Q: The target is the ISPsy14 transposase from Escherichia: MKKVRVHADYHVEIDKHYYSVPCSLLGQQLEAWISGELVRLFNQGQEVAVHPRKRTYGYSTRNEHMPEAHRQHATWTPERLLEWAGHIGSETHSYVLHILNSRPHPEQSYCFCLGLLNLHKKYSKARLNAACARALKTKVWRLSGIKSILEKGLDKQPVQDPKPDLLSTMEHENVRGSEYYH

The starting minibinder is: QPYSDAVYDVMDRMFDMYLEAIRTGETEQLEEEMERLMRQQDFSPAERELLEQFMQFLMAMAEAAQQQ

Predicted structure:
């Protein structure tokens, strides 16, 4: 059992993953019971939240934990982006899920994901979905990389090991967030 | 799907309007333009609520981007 503090965004951090709790618990210290499959959160012996355990960086947010006044604004959050991505295709859904879970603050990914989804207008849903499948396998995590796959028709080819320069140290997607929002 | 393809088409167009507003720095008419787009079709109450939530989300992102 671990003691954790509820952050201002009504999440607790466990092993670099963030789990929502009821917003009424803001600023309080909770007790976390961590198993191989679950994170269970208690306030003075009472269970207040249960989440599937995640071992990767990301956010697990339940809508019922948010302040009612913020719920309308925040319902355009990862869940709605994932529903939209699934409308395009299953590989697009999986790719968007990965991107949303890879950021300390998922709002940093929203414009990336919206820009990604918007590509279906130029290339079609089927091509975007195939590009996302390739990007998952070749670990392409930048919007410019997805655009390059589509521009070069790589989504129509068998997957090969990615060139290091597509995932290189020349540019890191999260370091200068404004570069992909021209 | 619980929503029509028309809902997703409107959301795409709203995002295009958002991107143009950010590129030009001219966000004063963004919300009005998105509201007009939403009113061009008859959407169910649930569909209208989704579009309104998306519009407010884009407005929040536009405000954050202008502060950078």
């Amino acid at each position: 059992m671990k003691k954790v503090r509820v952050h201002a965004d009504y999440h607790v951090e466990i092993d670099k993953h963030y789990y929502s709790v009821p917003c009424s618990l803001l600023g309080q210290q909770l007790e976390a019971w961590i198993s191989g499959e679950l994170v269970r959160l208690f306030n003075q012996g009472q269970e207040v939240a249960v989440h599937p355990r995640k071992r990767t960086y990301g956010y697990s947010t339940r809508n019922e934990h948010m302040p009612e006044a913020h719920r309308q604004h925040a319902t355009w959050t990862p869940e709605r982006l994932l529903e939209w991505a699934g409308h395009i295709g299953s590989e697009t859904h999986s790719y968007v899920l990965h991107i949303l879970n890879s950021r300390p603050h998922p709002e940093q990914s929203y414009c990336f994901c919206l820009g990604l989804l918007n590509l279906h207008k130029k290339y079609s849903k089927a091509r975007l979905n195939a590009a996302c499948a390739r990007a998952l396998k070749t670990k392409v995590w930048r919007l410019s990389g997805i655009k390059s796959i589509l521009e070069k028709g790589l989504d129509k080819q068998p997957v090969q090991d990615p060139k290091p320069d597509l995932l290189s140290t020349m540019e890191h997607e999260n370091v200068r967030g404004s570069e992909y929002y021209h | 799907q619980p929503y029509s393809d028309a809902v997703y088409d409107v959301m795409d167009r709203m995002f295009d309007m958002y991107l143009e507003a950010i590129r030009t720095g001219e966000t004063e008419q963004l919300e009005e333009e998105m509201e007009r787009l939403m009113r061009q079709q008859d959407f169910s109450p649930a569909e209208r609520e989704l579009l309104e939530q998306f519009m407010q989300f884009l407005m929040a992102m536009a405000e954050a981007a202008q502060q950078q």

A: All structures and binding effects discussed here are computed predictions, not measurements.

Q: The first round changes the binder by M11->L in helix 1, and Q53->E and F57->Y in helix 3. The start has no reliable pose to show contacts. Is the variant predicted to bind worse?

A: No, better, and it becomes the reference that further changes build on. L11 rests against target W76 and W84, Y57 against target W76 and Y110, and E53 forms a salt bridge with target R80. Covering aromatic rings and pairing charges probably help, though no single change can take the credit.

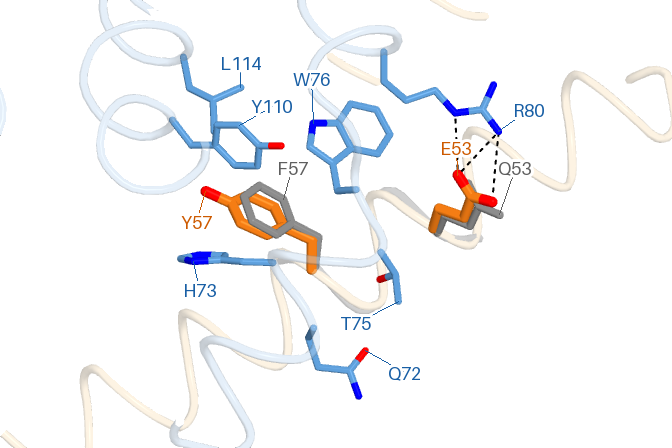
F57->Y and Q53->E near target W76, R80 and Y110, with old side chains gray, new ones orange and target residues blue. Each close-up shows one of several predicted models, with close polar atoms joined by dashes; the description keeps to bonds found in a majority of the models.

Q: Next come D5->E, L50->D and M61->Q. D5 hydrogen-bonds to target H87, L50 lies against target W76 and R80, and M61 grazes target C111. Is affinity lost or gained?

A: Much predicted affinity is lost, with no dependable pose left, so the reference stays. Burying a carboxylate against tryptophan may be the problem.

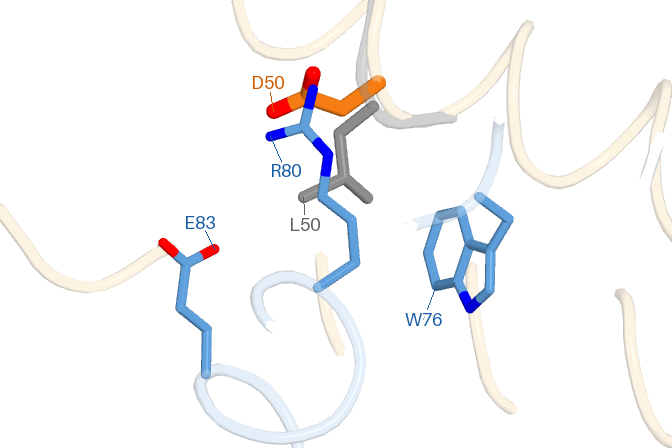
L50->D beside target W76, R80 and E83.

Q: Does L50->M alone, at that same helix 3 contact with target W76 and R80, make a stronger partner?

A: Yes, a stronger one in the model, and it is kept. M50 touches the same two residues; perhaps its flexible, still nonpolar chain fits them better.

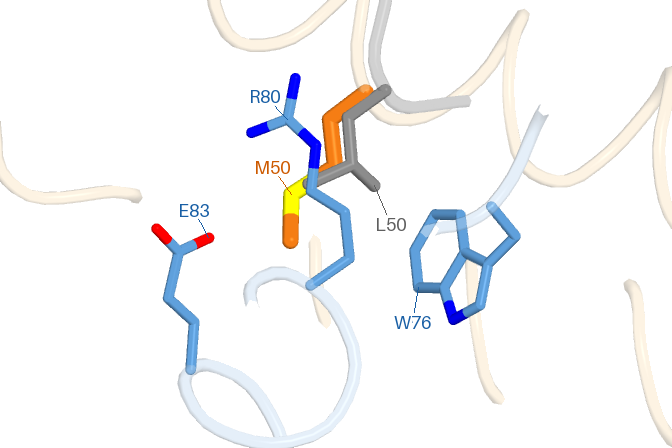
L50->M beside target W76, R80 and E83.

Q: What is the expected effect on affinity of E47->D, Q56->R and Y57->F, all in helix 3? Only Y57 has steady contacts, with target H73, W76, Y110 and L114.

A: A large decrease, so they are dropped. The binder shifts, and F57 retains only target Y110 and L114. The tyrosine hydroxyl may help seat the ring, but its effect is not isolated.

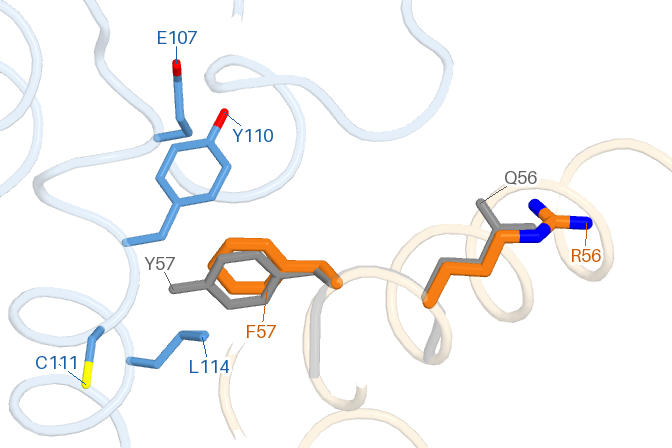
Y57->F and Q56->R with target Y110, C111 and L114.

Q: F15, in helix 1, sits against target L114, N118 and Y180. Is F15->I beneficial?

A: No, it is predicted to be highly detrimental and is discarded. No convincing pose remains, suggesting that a shorter, branched side chain cannot replace the ring's broad face.

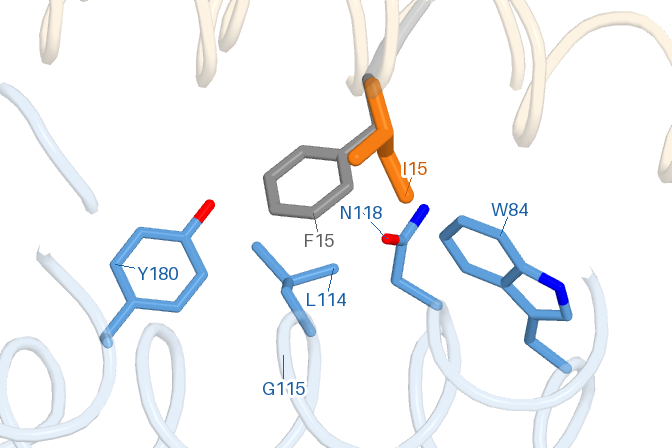
F15->I near target L114, N118 and Y180.

Q: Now take Y3->R, Y8->L, L19->M and M61->I. Loop residue Y3 hydrogen-bonds to target R80. In helix 1, Y8 lies across target E83, W84 and H87, and L19 meets target Y180, while M61 in helix 3 grazes target C111. Will this variant bind worse?

A: Yes, far worse by prediction, and the reference is unchanged. There is no trustworthy pose to inspect. Leucine may cover less of the target than the ring at position 8, and arginine at position 3 could repel target R80.

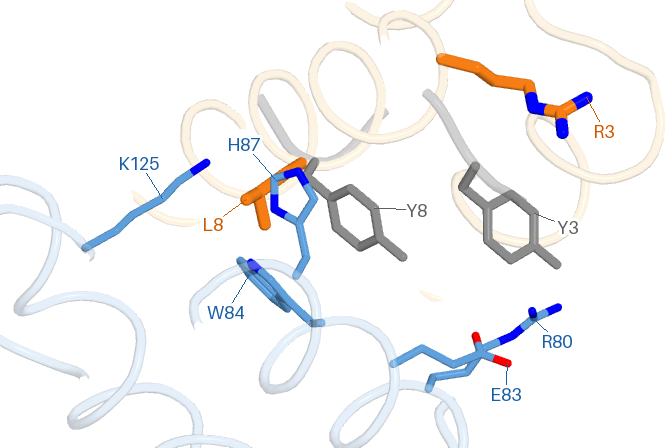
Y8->L and Y3->R near target R80, E83, W84 and H87.

Q: Do V7->A, F15->Y and Q56->R lose or gain affinity? F15 touches target L114, N118 and Y180, while V7 and Q56 have no steady contacts.

A: They gain predicted affinity, and all three carry forward. Y15 keeps a ring against target L114 and N118, R56 brushes target T75, and A7 finds no partner. This fits an aromatic preference at position 15, without proving that tyrosine causes the gain.

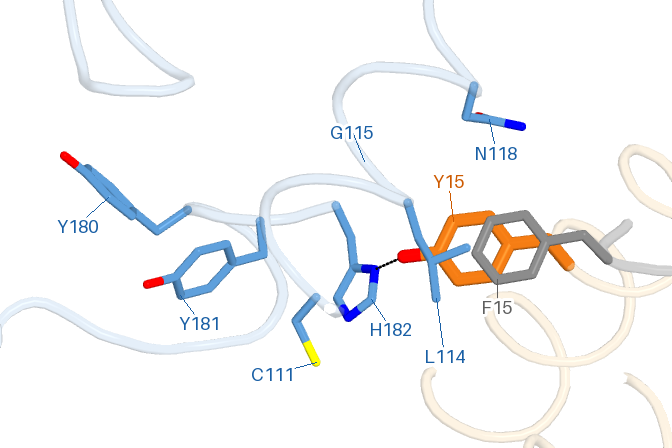
F15->Y near target L114, N118 and Y180.

Q: Y18, in helix 1, makes no lasting contact with the target. Does Y18->Q give a stronger partner?

A: No, a much weaker one in the model, without a reliable pose, so tyrosine stays. The contacts do not explain this; the ring might support the binder's own fold.

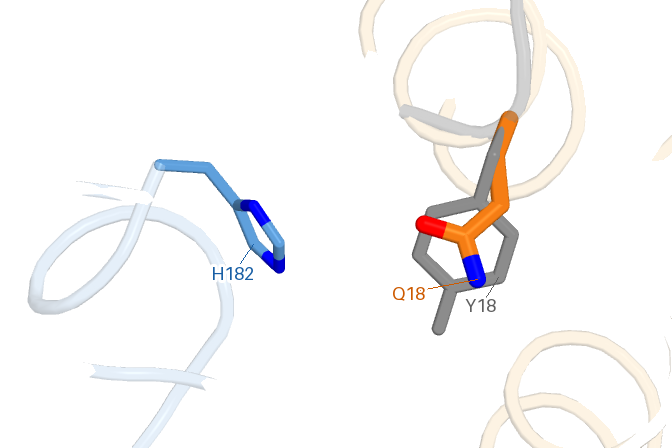
Y18->Q with target H182.

Q: What affinity change is expected from Y3->I, D16->I and A60->V? Y3 hydrogen-bonds to target R80. D16 hydrogen-bonds to target N118 and forms a salt bridge with target K121, and A60 lightly touches target Q72 and H73.

A: A large decrease, and none is kept. The binder has no well-defined placement. Isoleucine can supply neither those side-chain hydrogen bonds nor the charge pair, which is a plausible cause, although the bulkier valine could also contribute.

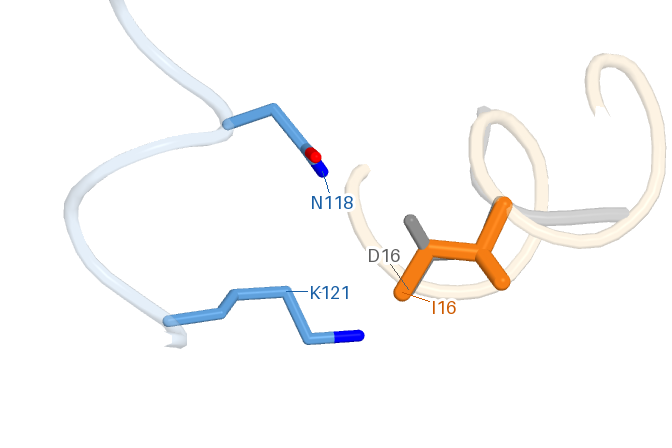
D16->I beside target N118 and K121.

Q: Can L11->R, R13->K and M50->A be regarded as beneficial? L11 nestles against target W76 and W84, M50 against target W76 and R80, and R13 has no regular partner.

A: No, they are computed to be very detrimental, leaving no credible pose, and the reference stands. Arginine brings a charge to a nonpolar contact, while alanine removes most of a side chain. Either could spoil the packing around target W76.

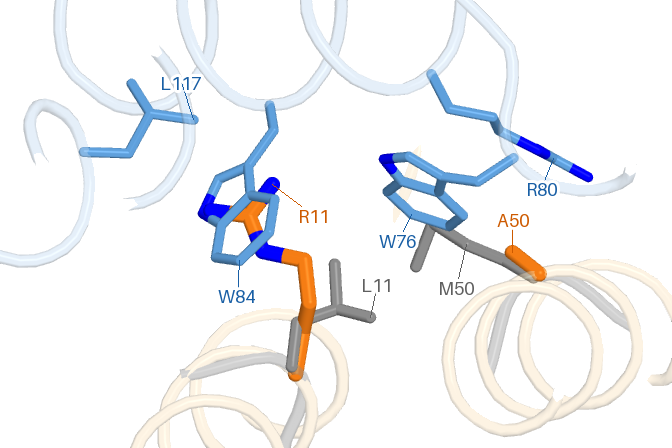
L11->R and M50->A near target W76, R80 and W84.

Q: The next round has D12->L, E53->Y and R56->T. D12 hydrogen-bonds to target H120 and lies against it and target K121. E53 pairs with target R80 and touches target T75, which R56 also brushes. Does the variant bind worse?

A: Yes, predicted binding is far worse, so it is set aside. No dependable pose emerges. Removing two carboxylates that face basic target residues probably costs both charge attraction and hydrogen bonding.

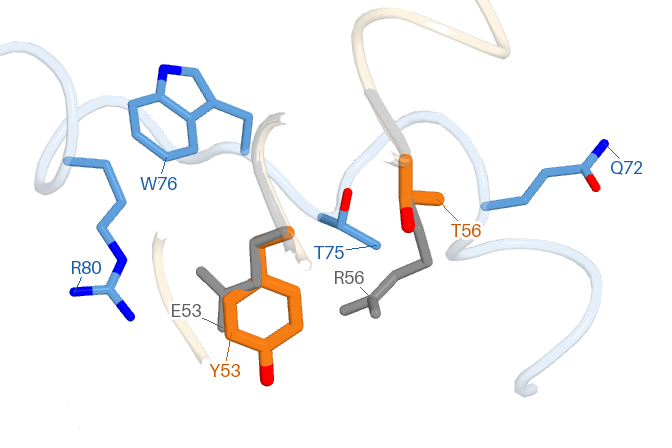
E53->Y and R56->T near target T75, W76 and R80.

Q: What about Y3->H, D9->A, Q41->K and E49->K? Y3 has its hydrogen bond to target R80, and E49 just reaches that residue. D9 and loop residue Q41 make no steady contact. Is affinity gained or lost?

A: Predicted affinity is gained, and this becomes the reference. H3 skims target R80 and H87, K49 skims target R80, and A9 and K41 have no partners. The pose shifts: D12 gains a backbone hydrogen bond with target K121, M61 meets target P67, and D16 loses its hydrogen bond to target N118. The benefit may come from this reseating more than from any new side-chain contact.

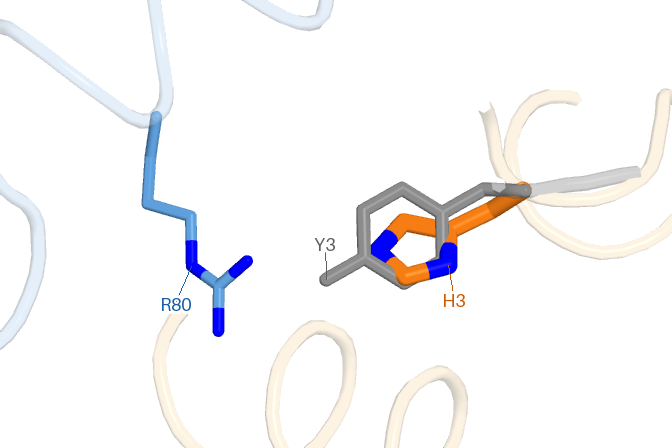
Y3->H beside target R80.

Q: L11->M, Y15->F, E53->Q and Y57->F restore starting residues. L11 contacts target W76 and W84, and Y15 target L114 and N118. E53 pairs with target R80, touches target W76 and has a backbone hydrogen bond with target T75. Y57 hydrogen-bonds to target H70 and also covers target W76, Y110 and L114. Is the result a stronger partner?

A: No, a far weaker one by prediction, so the reference holds. Like the start, it lacks a reliable pose. That suggests these residues matter as a group, though their shares cannot be separated.

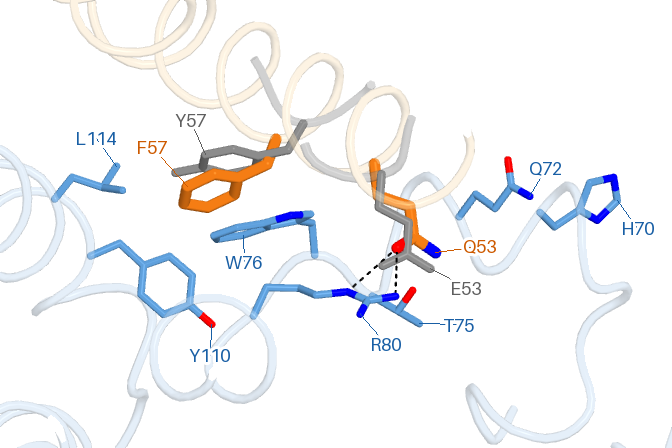
Y57->F and E53->Q with target H70, W76, R80 and Y110.

Q: How is affinity expected to respond to Y8->I, D12->G and Q68->N? Y8 rests on target W84 and H87, D12 hydrogen-bonds with target H120 and K121, and the terminal Q68 grazes target S24.

A: It falls steeply in the model, with no convincing pose, and the changes are dropped. Losing the ring at 8 and the carboxylate at 12 are likely causes, and glycine may also loosen helix 1.

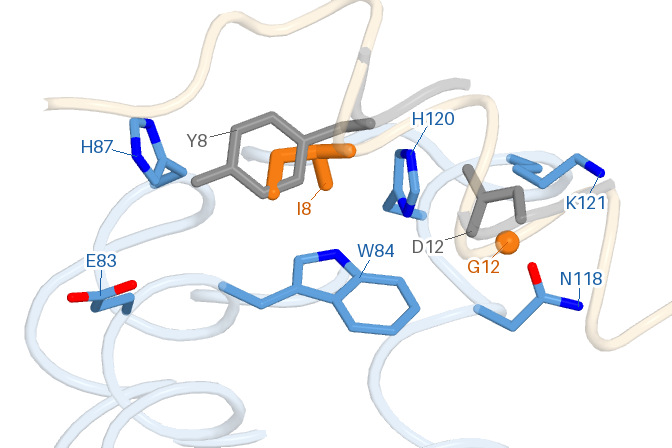
Y8->I and D12->G near target W84, H87, H120 and K121.

Q: Are F54->Y, R56->S and Q68->H beneficial? F54, in helix 3, sits among target W76, W84 and L114. R56 and Q68 make only glancing contact with target T75 and S24, respectively.

A: No, they are predicted to be strongly detrimental and are not adopted. The pose becomes uncertain. The nonpolar site around position 54 may offer a hydroxyl neither room nor a partner, though the other changes are not ruled out.

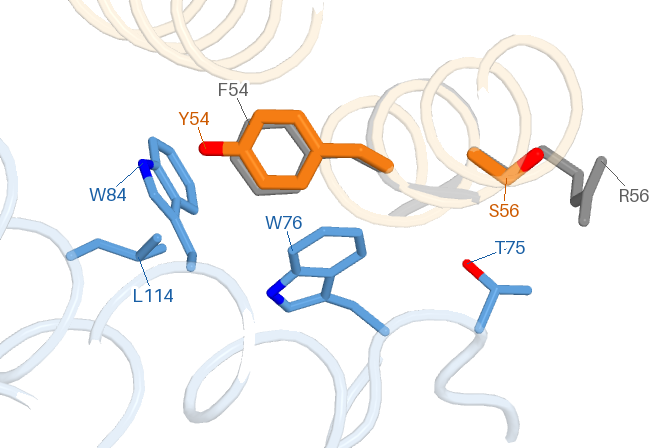
F54->Y and R56->S near target T75, W76, W84 and L114.

Q: R13->E in helix 1, with E52->D and E63->R in helix 3, replaces residues that have no steady target contact. Will binding be worse?

A: No, it is predicted to be better, and all three are kept. The new residues have no steady contacts either. Elsewhere, D16 now leans on target K121, while D12 loses its backbone hydrogen bond there and E53 its contact with target W76. These contacts do not clearly explain the gain.

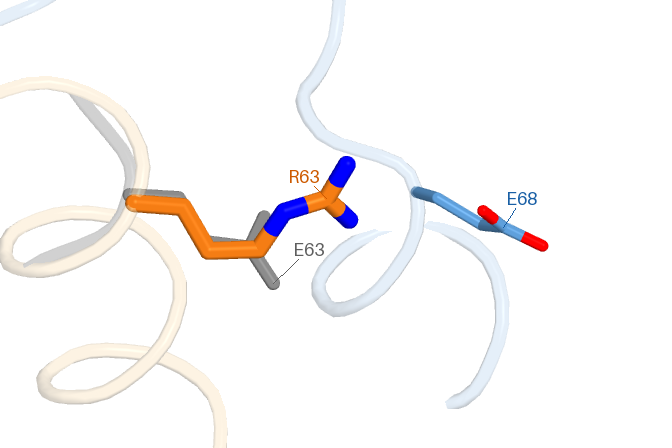
E63->R with target E68.

Q: Which design is best overall?

A: The one from that round, which is predicted to bind far better than the start and has a confidently modelled interface: QPHSDAAYAVLDEMYDMYLEAIRTGETEQLEEEMERLMRQKDFSPAERKMLDEFMRYLMAMARAAQQQ

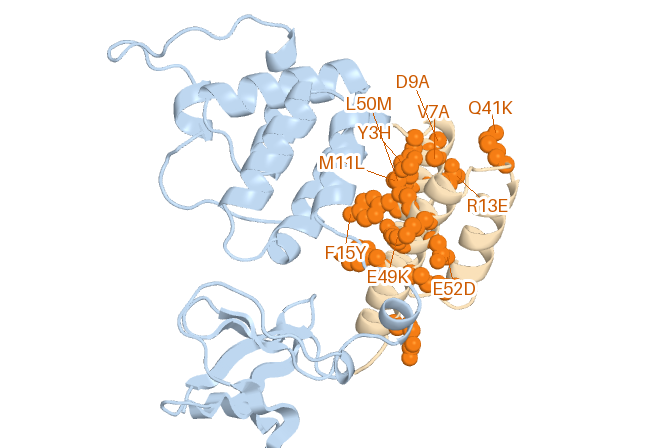
The whole final complex, with the target pale blue, the binder pale orange and side chains that differ from the start as orange spheres.

Q: What does this target want from a binder?

A: The predictions favor nonpolar and aromatic side chains from helices 1 and 3 covering target W76, W84 and L114. On the binder, that means leucine at 11, methionine at 50, phenylalanine at 54 and tyrosine at 57, flanked by aromatic rings at 8 and 15. Around this core they favor acidic residues: D5 for target H87, D12 for target H120, D16 for target K121 and E53 for target R80.

They disfavor variants that put a charge at 11 or 50, shrink 50 to alanine, swap the rings at 8 or 15 for aliphatic chains, add a hydroxyl at 54, remove it at 57, or strip the acids at 12, 16 or 53. Most of those lessons come from combined changes; only L50->M, F15->I and Y18->Q are isolated. Keeping binder Y18 is favored too, even though it has no steady contact with the target.